The target was 4-hydroxybenzoyl-CoA thioesterase from Actinomycetota.

Target sequence: MSYVHTLRVRYGECDMQRVVFNANYFAYCDDAVDTWTRFALADELKKAGTTTDLHAVGFDFMLKTTQLTWHSPVKFGDTLDMKCEVSRWGNSSFDVAINGVVNGDSRFDAVITYVSVDPVTQRPAPIPTIVKEALSQ

Starting nanobody sequence, numbered sequentially: QVQLVESGGGLVQAEGSLRLSCLVSGDYDENYNMGWYRQAPGKQREFVARIFGEGNTKYADSVRGRFTISKDNSKKTLYLQMGSLQPEDTAVYYCRLLAYRSYWGQGTQVTVSS

Backbone model:
């Protein structure tokens, strides 16, 4: 039971060996989580008059740690599926696990620790209930 | 390192009950995503239930109201209480813990006869 973010690997994301340059995996994961959070909160954002501004629903988050383990390369032209799921809820932190898959083969695993922050002060704050509910689907 | 061992499966008559257990050894954090999945012959593995903490639970529609997921953090054990069992509940049931990746047990067979 997970959200799946899909992208096609483009030429500019690869190195000379036609595999994804390592830094771009972080960009892929960031895009997956960014898209997921806004998708999961779409109704709440719309009620607040926006499609993108998480501050409007009293939420913001900052990346604290990323751990990424490569099993085998993702290559130019691959369709990459990133399966996103919350692996841990803390009080003001949460972990998102991401499994990158091409044609059913696991290519990487990542876990990202985020800190929930108050949109105004940017200090750690408890995760809003609406966020926990939206990302626990 | 995490290891998961399921138990409690078996043969049961329709409308019967079973309680599955999953013992976790190694890293255990009560805030981790833990759950049960099942796989019937010829089908893909499917979600059954998951739990965070004490009461953040989610169930597949097909089992809601009949199954209850719970855990005992002092015993590092996850449970699935299965009631009103039907033949379509027949499957291998797998315990799962999600940390940086999914850890799976070897599974326990549940067979529901009509």
């Amino acid at each position: 039971m997970s959200y799946v973010h899909t992208l096609r690997v483009r030429y500019g994301e690869c190195d000379m060996q036609r595999v994804v340059f390592n830094a771009n995996y972080f960009a892929y994961c960031d895009d997956a989580v960014d898209t997921w959070t806004r998708f999961a909160l779409a109704d709440e954002l719309k009620k607040a008059g926006t499609t993108t501004d998480l501050h409007a629903v009293g939420f913001d988050f900052m990346l604290k740690t990323t751990q990424l383990t490569w099993h085998s390369p993702v290559k130019f032209g691959d369709t990459l599926d990133m399966k996103c799921e919350v692996s841990r809820w803390g009080n003001s932190s949460f972990d998102v696990a991401i499994n990158g898959v091409v044609n059913g083969d696991s290519r990487f695993d990542a876990v990202i620790t985020y800190v929930s922050v108050d949109p105004v002060t940017q200090r750690p704050a408890p995760i809003p209930t609406i966020v926990k509910e939206a990302l626990s689907q | 390192q995490v290891q998961l061992v399921e138990s409690g499966g078996g043969l049961v008559q329709a409308e019967g009950s079973l309680r599955l257990s999953c013992l976790v050894s190694g890293d255990y954090d009560e805030n981790y995503n833990m759950g049960w999945y099942r796989q019937a012959p010829g089908k893909q593995r499917e979600f059954v239930a998951r739990i965070f903490g004490e009461g953040n639970t989610k169930y597949a529609d097909s089992v809601r109201g009949r199954f209850t997921i719970s855990k005992d953090n002092s015993k590092k054990t996850l449970y699935l209480q299965m009631g009103s069992l039907q033949p379509e509940d027949t499957a291998v049931y797998y315990c799962r813990l999600l940390a940086y990746r999914s850890y799976w047990g070897q599974g326990t067979q549940v067979t529901v006869s009509s």

All structures and outcomes described here were computed predictions, untested by experiment.

## Variant 1: Y32N and R50H

For the Y32N/R50H variant, binding was predicted to be weaker than for the starting sequence. In CDR1, Y32 had rested against target R88, whereas N32 hydrogen-bonded to the backbone of target S87. In CDR2, the shorter H50 lost arginine's hydrogen bond to the target S136 backbone. Binder N33 also lost its hydrogen bonds to target E85 and V86. Neither mutation could be blamed alone, and both were dropped.

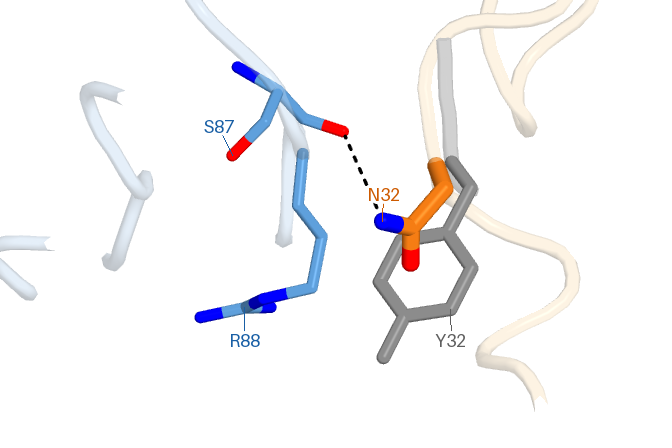
Y32N near target S87 and R88, with the old side chain gray, the new one orange and target residues blue. Dashes in these pictures mark polar contacts in a single prediction; the description keeps to bonds found in a majority of the models.

## Variant 2: R96S

As a variant of the parent sequence, R96S was a far weaker predicted binder. R96 in CDR3 had formed a salt bridge with target E85, which a short, neutral serine could not reproduce. The mutant could not be placed reliably on the target, and arginine stayed.

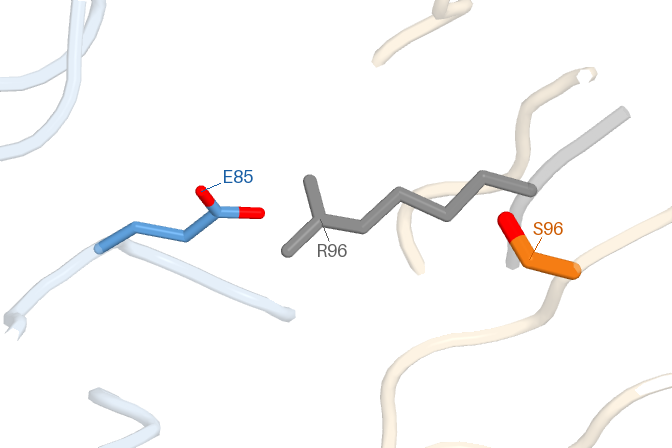
R96S beside target E85.

## Variant 3: N56L and Y100F

The N56L/Y100F variant looked like a better binder in the prediction. In CDR3, Y100 had contacted target V111, and F100 reached Q67 as well, suggesting that this strand surface suited a ring without the hydroxyl. L56 in CDR2, like the asparagine before it, only grazed the target. Binder R50 gained a salt bridge to target E85 and a hydrogen bond to the Q137 backbone, while binder F52 settled against target S136. The mutations, their contributions unresolved, together defined the new parent sequence.

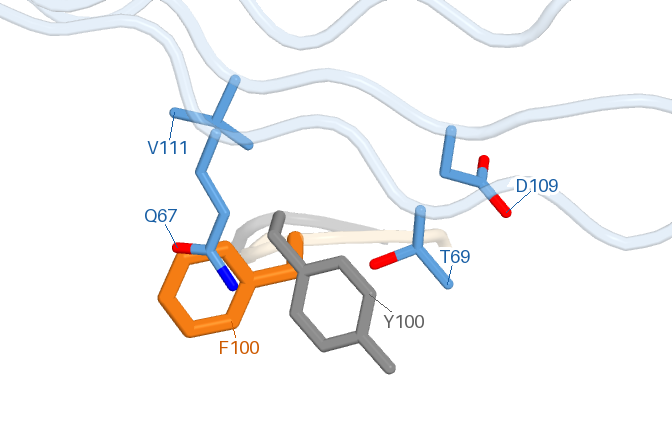
Y100F among target Q67, T69, D109 and V111.

## Variant 4: R96N and F100H

With R96N and F100H, the computed interface was much poorer, and both were discarded. Asparagine removed the charge that had paired with target E85, and histidine made the ring facing target Q67 and V111 more polar. No dependable binding geometry emerged. Given R96S, the lost charge might have sufficed to explain this.

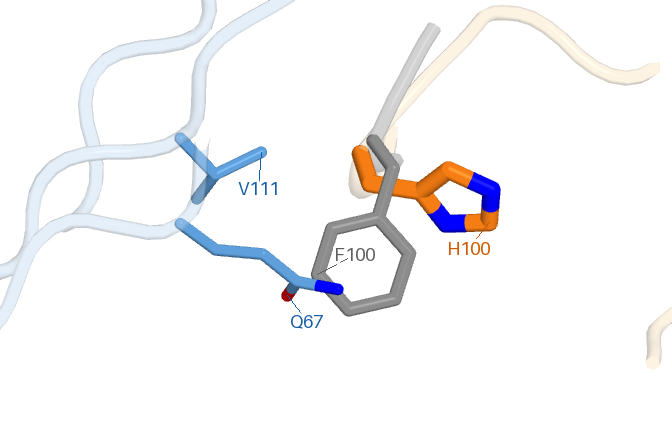
F100H with target Q67 and V111.

## Variant 5: R101A

R101A was predicted to bind about as effectively as the parent sequence, which was retained. Both arginine and alanine at this CDR3 position only brushed target D109, so the positive charge apparently contributed little despite the nearby acid.

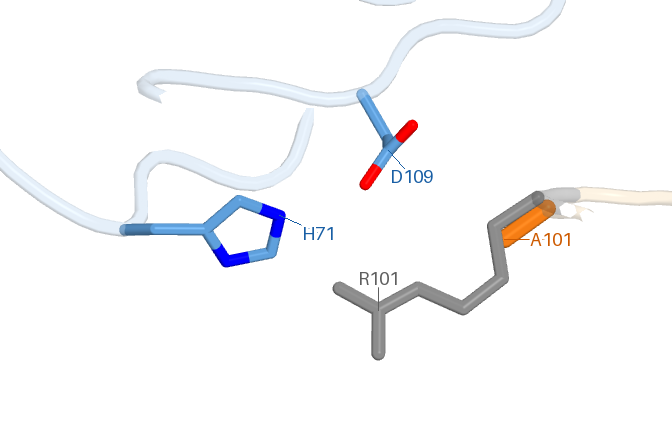
R101A near target H71 and D109.

## Variant 6: R96K

The R96K variant looked like a far worse binder in the model and was set aside. Lysine preserved the salt bridge to target E85, although binder R50 lost its hydrogen bond to the target Q137 backbone. Charge alone thus seemed insufficient. Arginine's longer reach and flat guanidinium group, which can donate several hydrogen bonds, may have mattered too.

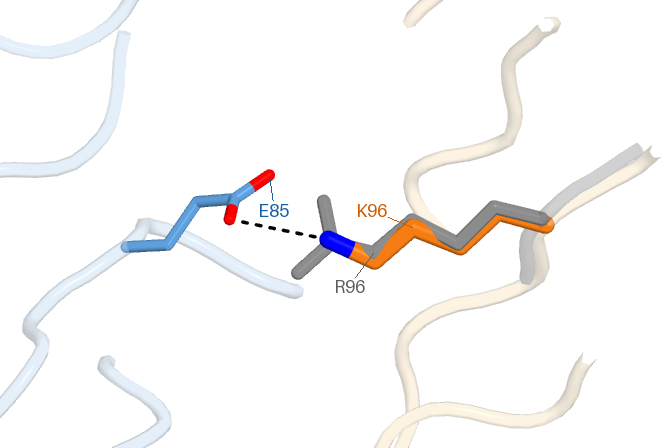
R96K beside target E85.

## Variant 7: R101P

For R101P, predicted binding fell sharply, and the mutation was rejected. Arginine had made only marginal contact with target D109, yet the proline variant had no reliable placement. Since alanine was tolerated, the likely cause lay in the backbone, where proline restricts rotation and removes an amide hydrogen, possibly distorting CDR3.

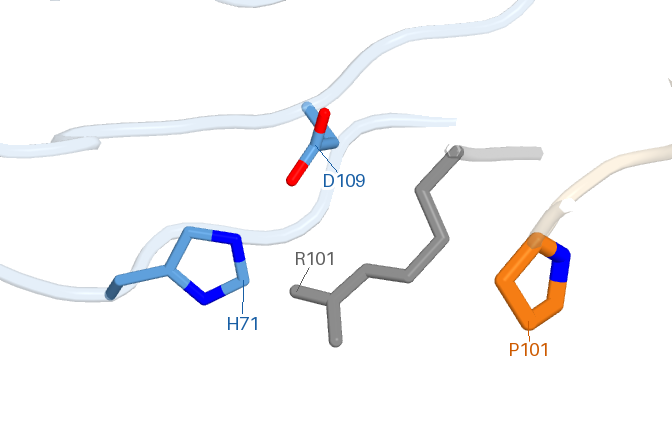
R101P near target H71 and D109.

## Variant 8: R101I

As a variant of the parent sequence, R101I was modelled as a roughly equal binder. Isoleucine lay more closely against target D109 than arginine had, but a hydrocarbon beside an acidic residue presumably offered little. R101 remained.

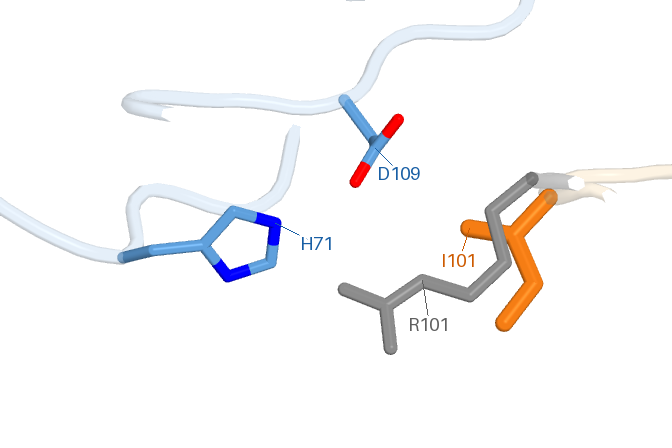
R101I near target H71 and D109.

## Variant 9: F52M and F100P

The F52M/F100P variant looked much weaker in the prediction and was not kept. M52 retained phenylalanine's contacts with target V86 and W89 but lost S136, while P100 retained target V111 but lost Q67. Binder R50 gave up its bonds to target E85 and Q137. New contacts, including binder L56 against target W89, apparently did not compensate. Either ring's removal could have been responsible.

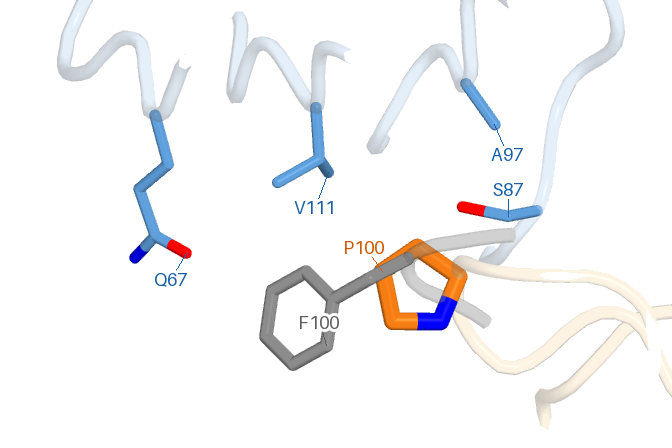
F100P among target Q67, S87, A97 and V111.

## Variant 10: L56Y and F100P

For L56Y with F100P, the modelled interface was far worse, leaving the parent sequence unchanged. Y56 lay against target helix residues E133 and S136, a fuller contact than leucine's, and binder K58 gained a hydrogen bond to target Q137. However, P100 again lacked contact with target Q67, binder L98 left target A97, and binder N33 lost its bond to target E85. Proline was the common suspect in this variant and the preceding one, though neither isolated it.

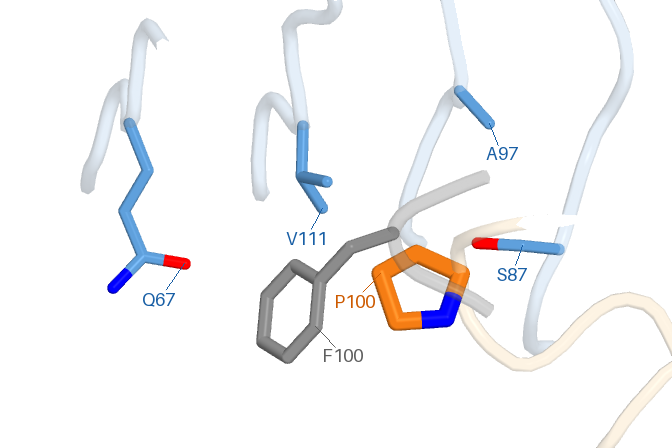
F100P in the L56Y/F100P variant, with target Q67, S87, A97 and V111.

## Variant 11: Y32S

Y32S was predicted to be a stronger binder and became the parent sequence. Tyrosine had by this stage only skimmed target S87, and serine did the same, so the contacts did not explain the gain. A small side chain may simply have been easier to accommodate.

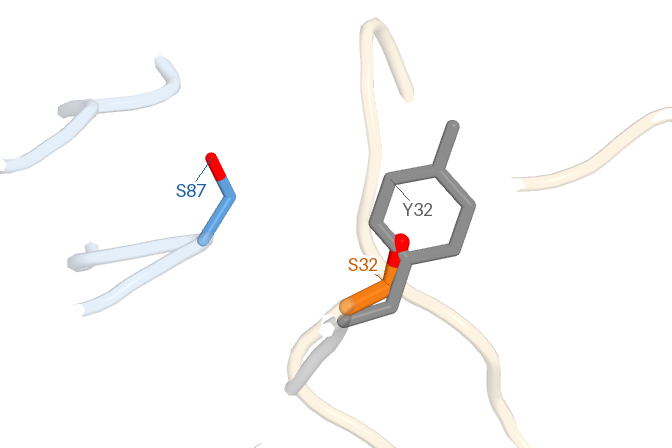
Y32S beside target S87.

## Variant 12: F52M

On its own, F52M looked like a far worse binder in the model, and phenylalanine stayed. Methionine again held target V86 and W89 but not S136. Binder R50 lost its bonds to target E85 and Q137, and binder K58 traded its salt bridge with target E133 for a hydrogen bond to the Q137 backbone. A new salt bridge from binder D29 to target R88 did not rescue the variant. The rigid ring may have organized neighboring contacts better than a flexible chain could.

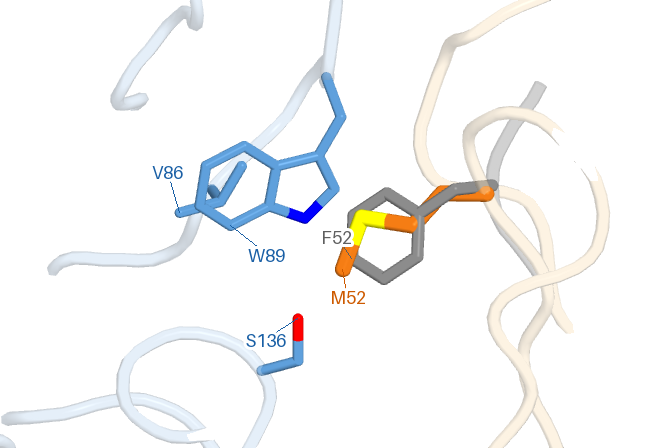
F52M with target V86, W89 and S136.

## Variant 13: R50H

For R50H alone, computed binding was much weaker, and the mutation was dropped. Histidine kept the hydrogen bond to the target S136 backbone but lost the one to Q137 and the salt bridge to E85. Binder F52 and K58 also lost contacts with the target helix. Shorter and usually neutral, histidine seemed unable to link these sites as arginine had.

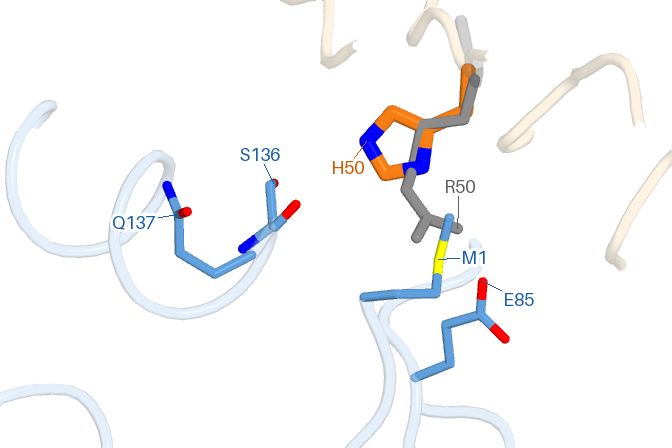
R50H among target M1, E85, S136 and Q137.

## Variant 14: S32E

Relative to the parent sequence, S32E was a weaker predicted binder, so serine was retained. Glutamate grazed target R88 in addition to S87 but formed no salt bridge, and binder F52 lost contact with target S136. The larger, charged side chain may have shifted the fit without gaining a partner.

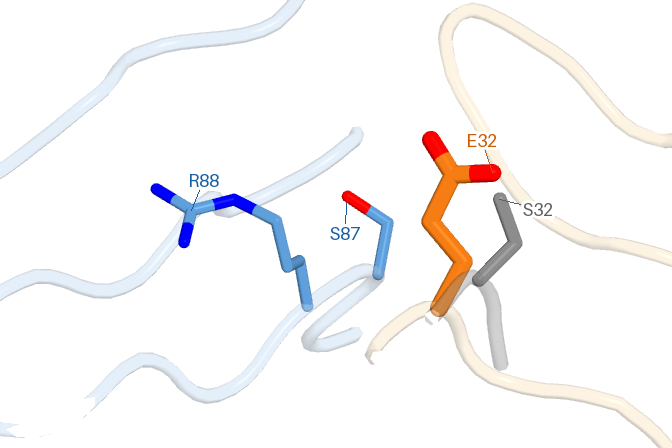
S32E near target S87 and R88.

## Variant 15: S32L and R101P

The S32L/R101P variant looked far poorer in the prediction and was discarded. Binder S32 and R101 had only lightly touched target S87 and D109, respectively, yet their replacement left the binding geometry uncertain. R101P had done this by itself, so leucine's effect could not be judged.

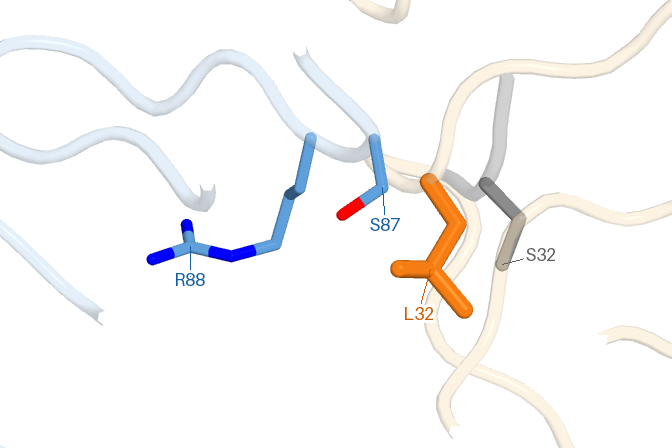
S32L near target S87 and R88.

## Variant 16: R50F

For R50F, the interface was predicted to be much weaker, and arginine was kept. Phenylalanine offered bulk but neither a charge for target E85 nor side-chain hydrogen-bond donors for the backbone of target S136 and Q137. No trustworthy arrangement of the complex was found.

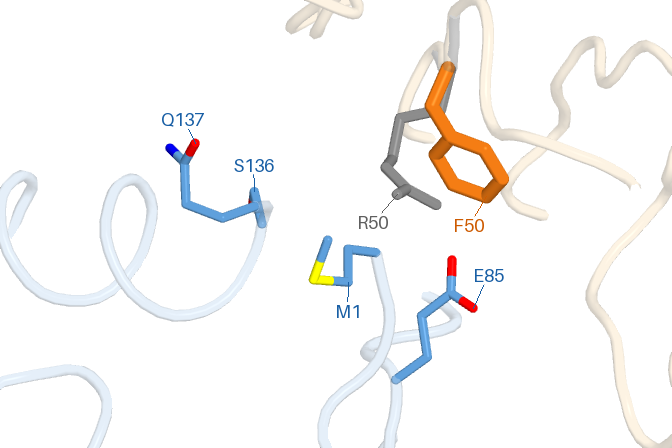
R50F laid onto the parent sequence's pose, with target M1, E85, S136 and Q137.

## Variant 17: R50G

As a variant of the parent sequence, R50G was expected to bind far more weakly and was not adopted. Glycine removed the side chain that had linked target E85, S136 and Q137, and the nanobody's position became uncertain. Together with histidine and phenylalanine, it suggested a need for arginine's length, charge and hydrogen bonding.

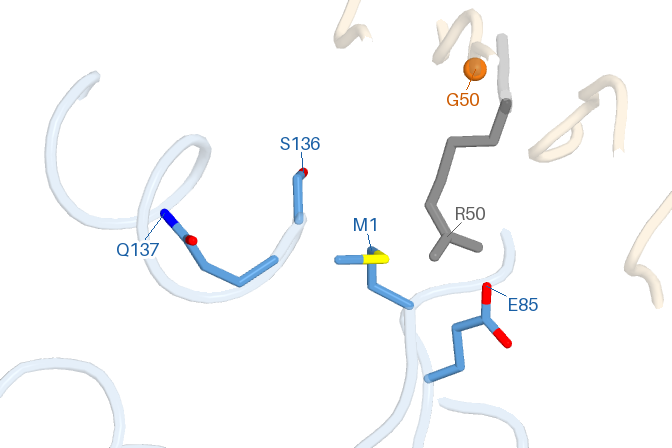
R50G among target M1, E85, S136 and Q137.

## The resulting design

The best design carried Y32S, N56L and Y100F. It was predicted to bind better than the starting nanobody, with moderate confidence in the modelled interface.

Final sequence: QVQLVESGGGLVQAEGSLRLSCLVSGDYDENSNMGWYRQAPGKQREFVARIFGEGLTKYADSVRGRFTISKDNSKKTLYLQMGSLQPEDTAVYYCRLLAFRSYWGQGTQVTVSS

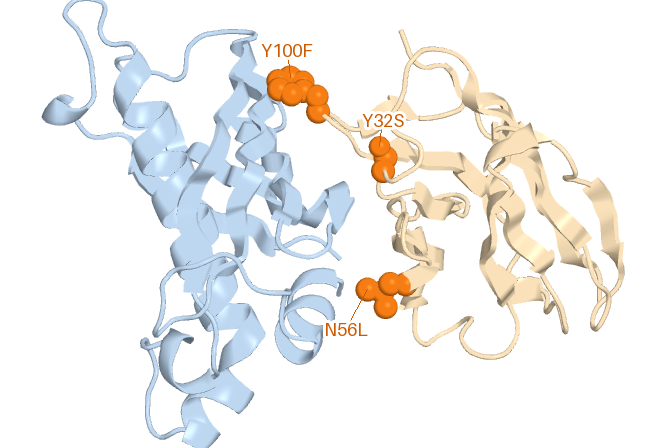
The final complex, with the target pale blue, the binder pale orange and the side chains that differ from the start as orange spheres.

The predictions favored arginine at binder positions 50 and 96, both paired with target E85, with R50 also bonding to the backbone of target S136 and Q137. They favored phenylalanine at 52, against target V86, W89 and S136. Binder F100, which entered together with L56, covered target Q67, T69, D109, A110 and V111.

Other binder residues supported the interface but were never varied. Polar N33 hydrogen-bonded along target E85 to S87, aliphatic L98 lay against target E85, S87 and A97, E54 met target W89, and positively charged K58 paired with target E133.

At the binder's periphery, the predictions preferred small, neutral serine to tyrosine or glutamate at 32, and accepted arginine, alanine or isoleucine at 101. They argued against replacing R50 or R96, even with lysine at 96, against methionine at 52, and against proline at 101 and probably at 100.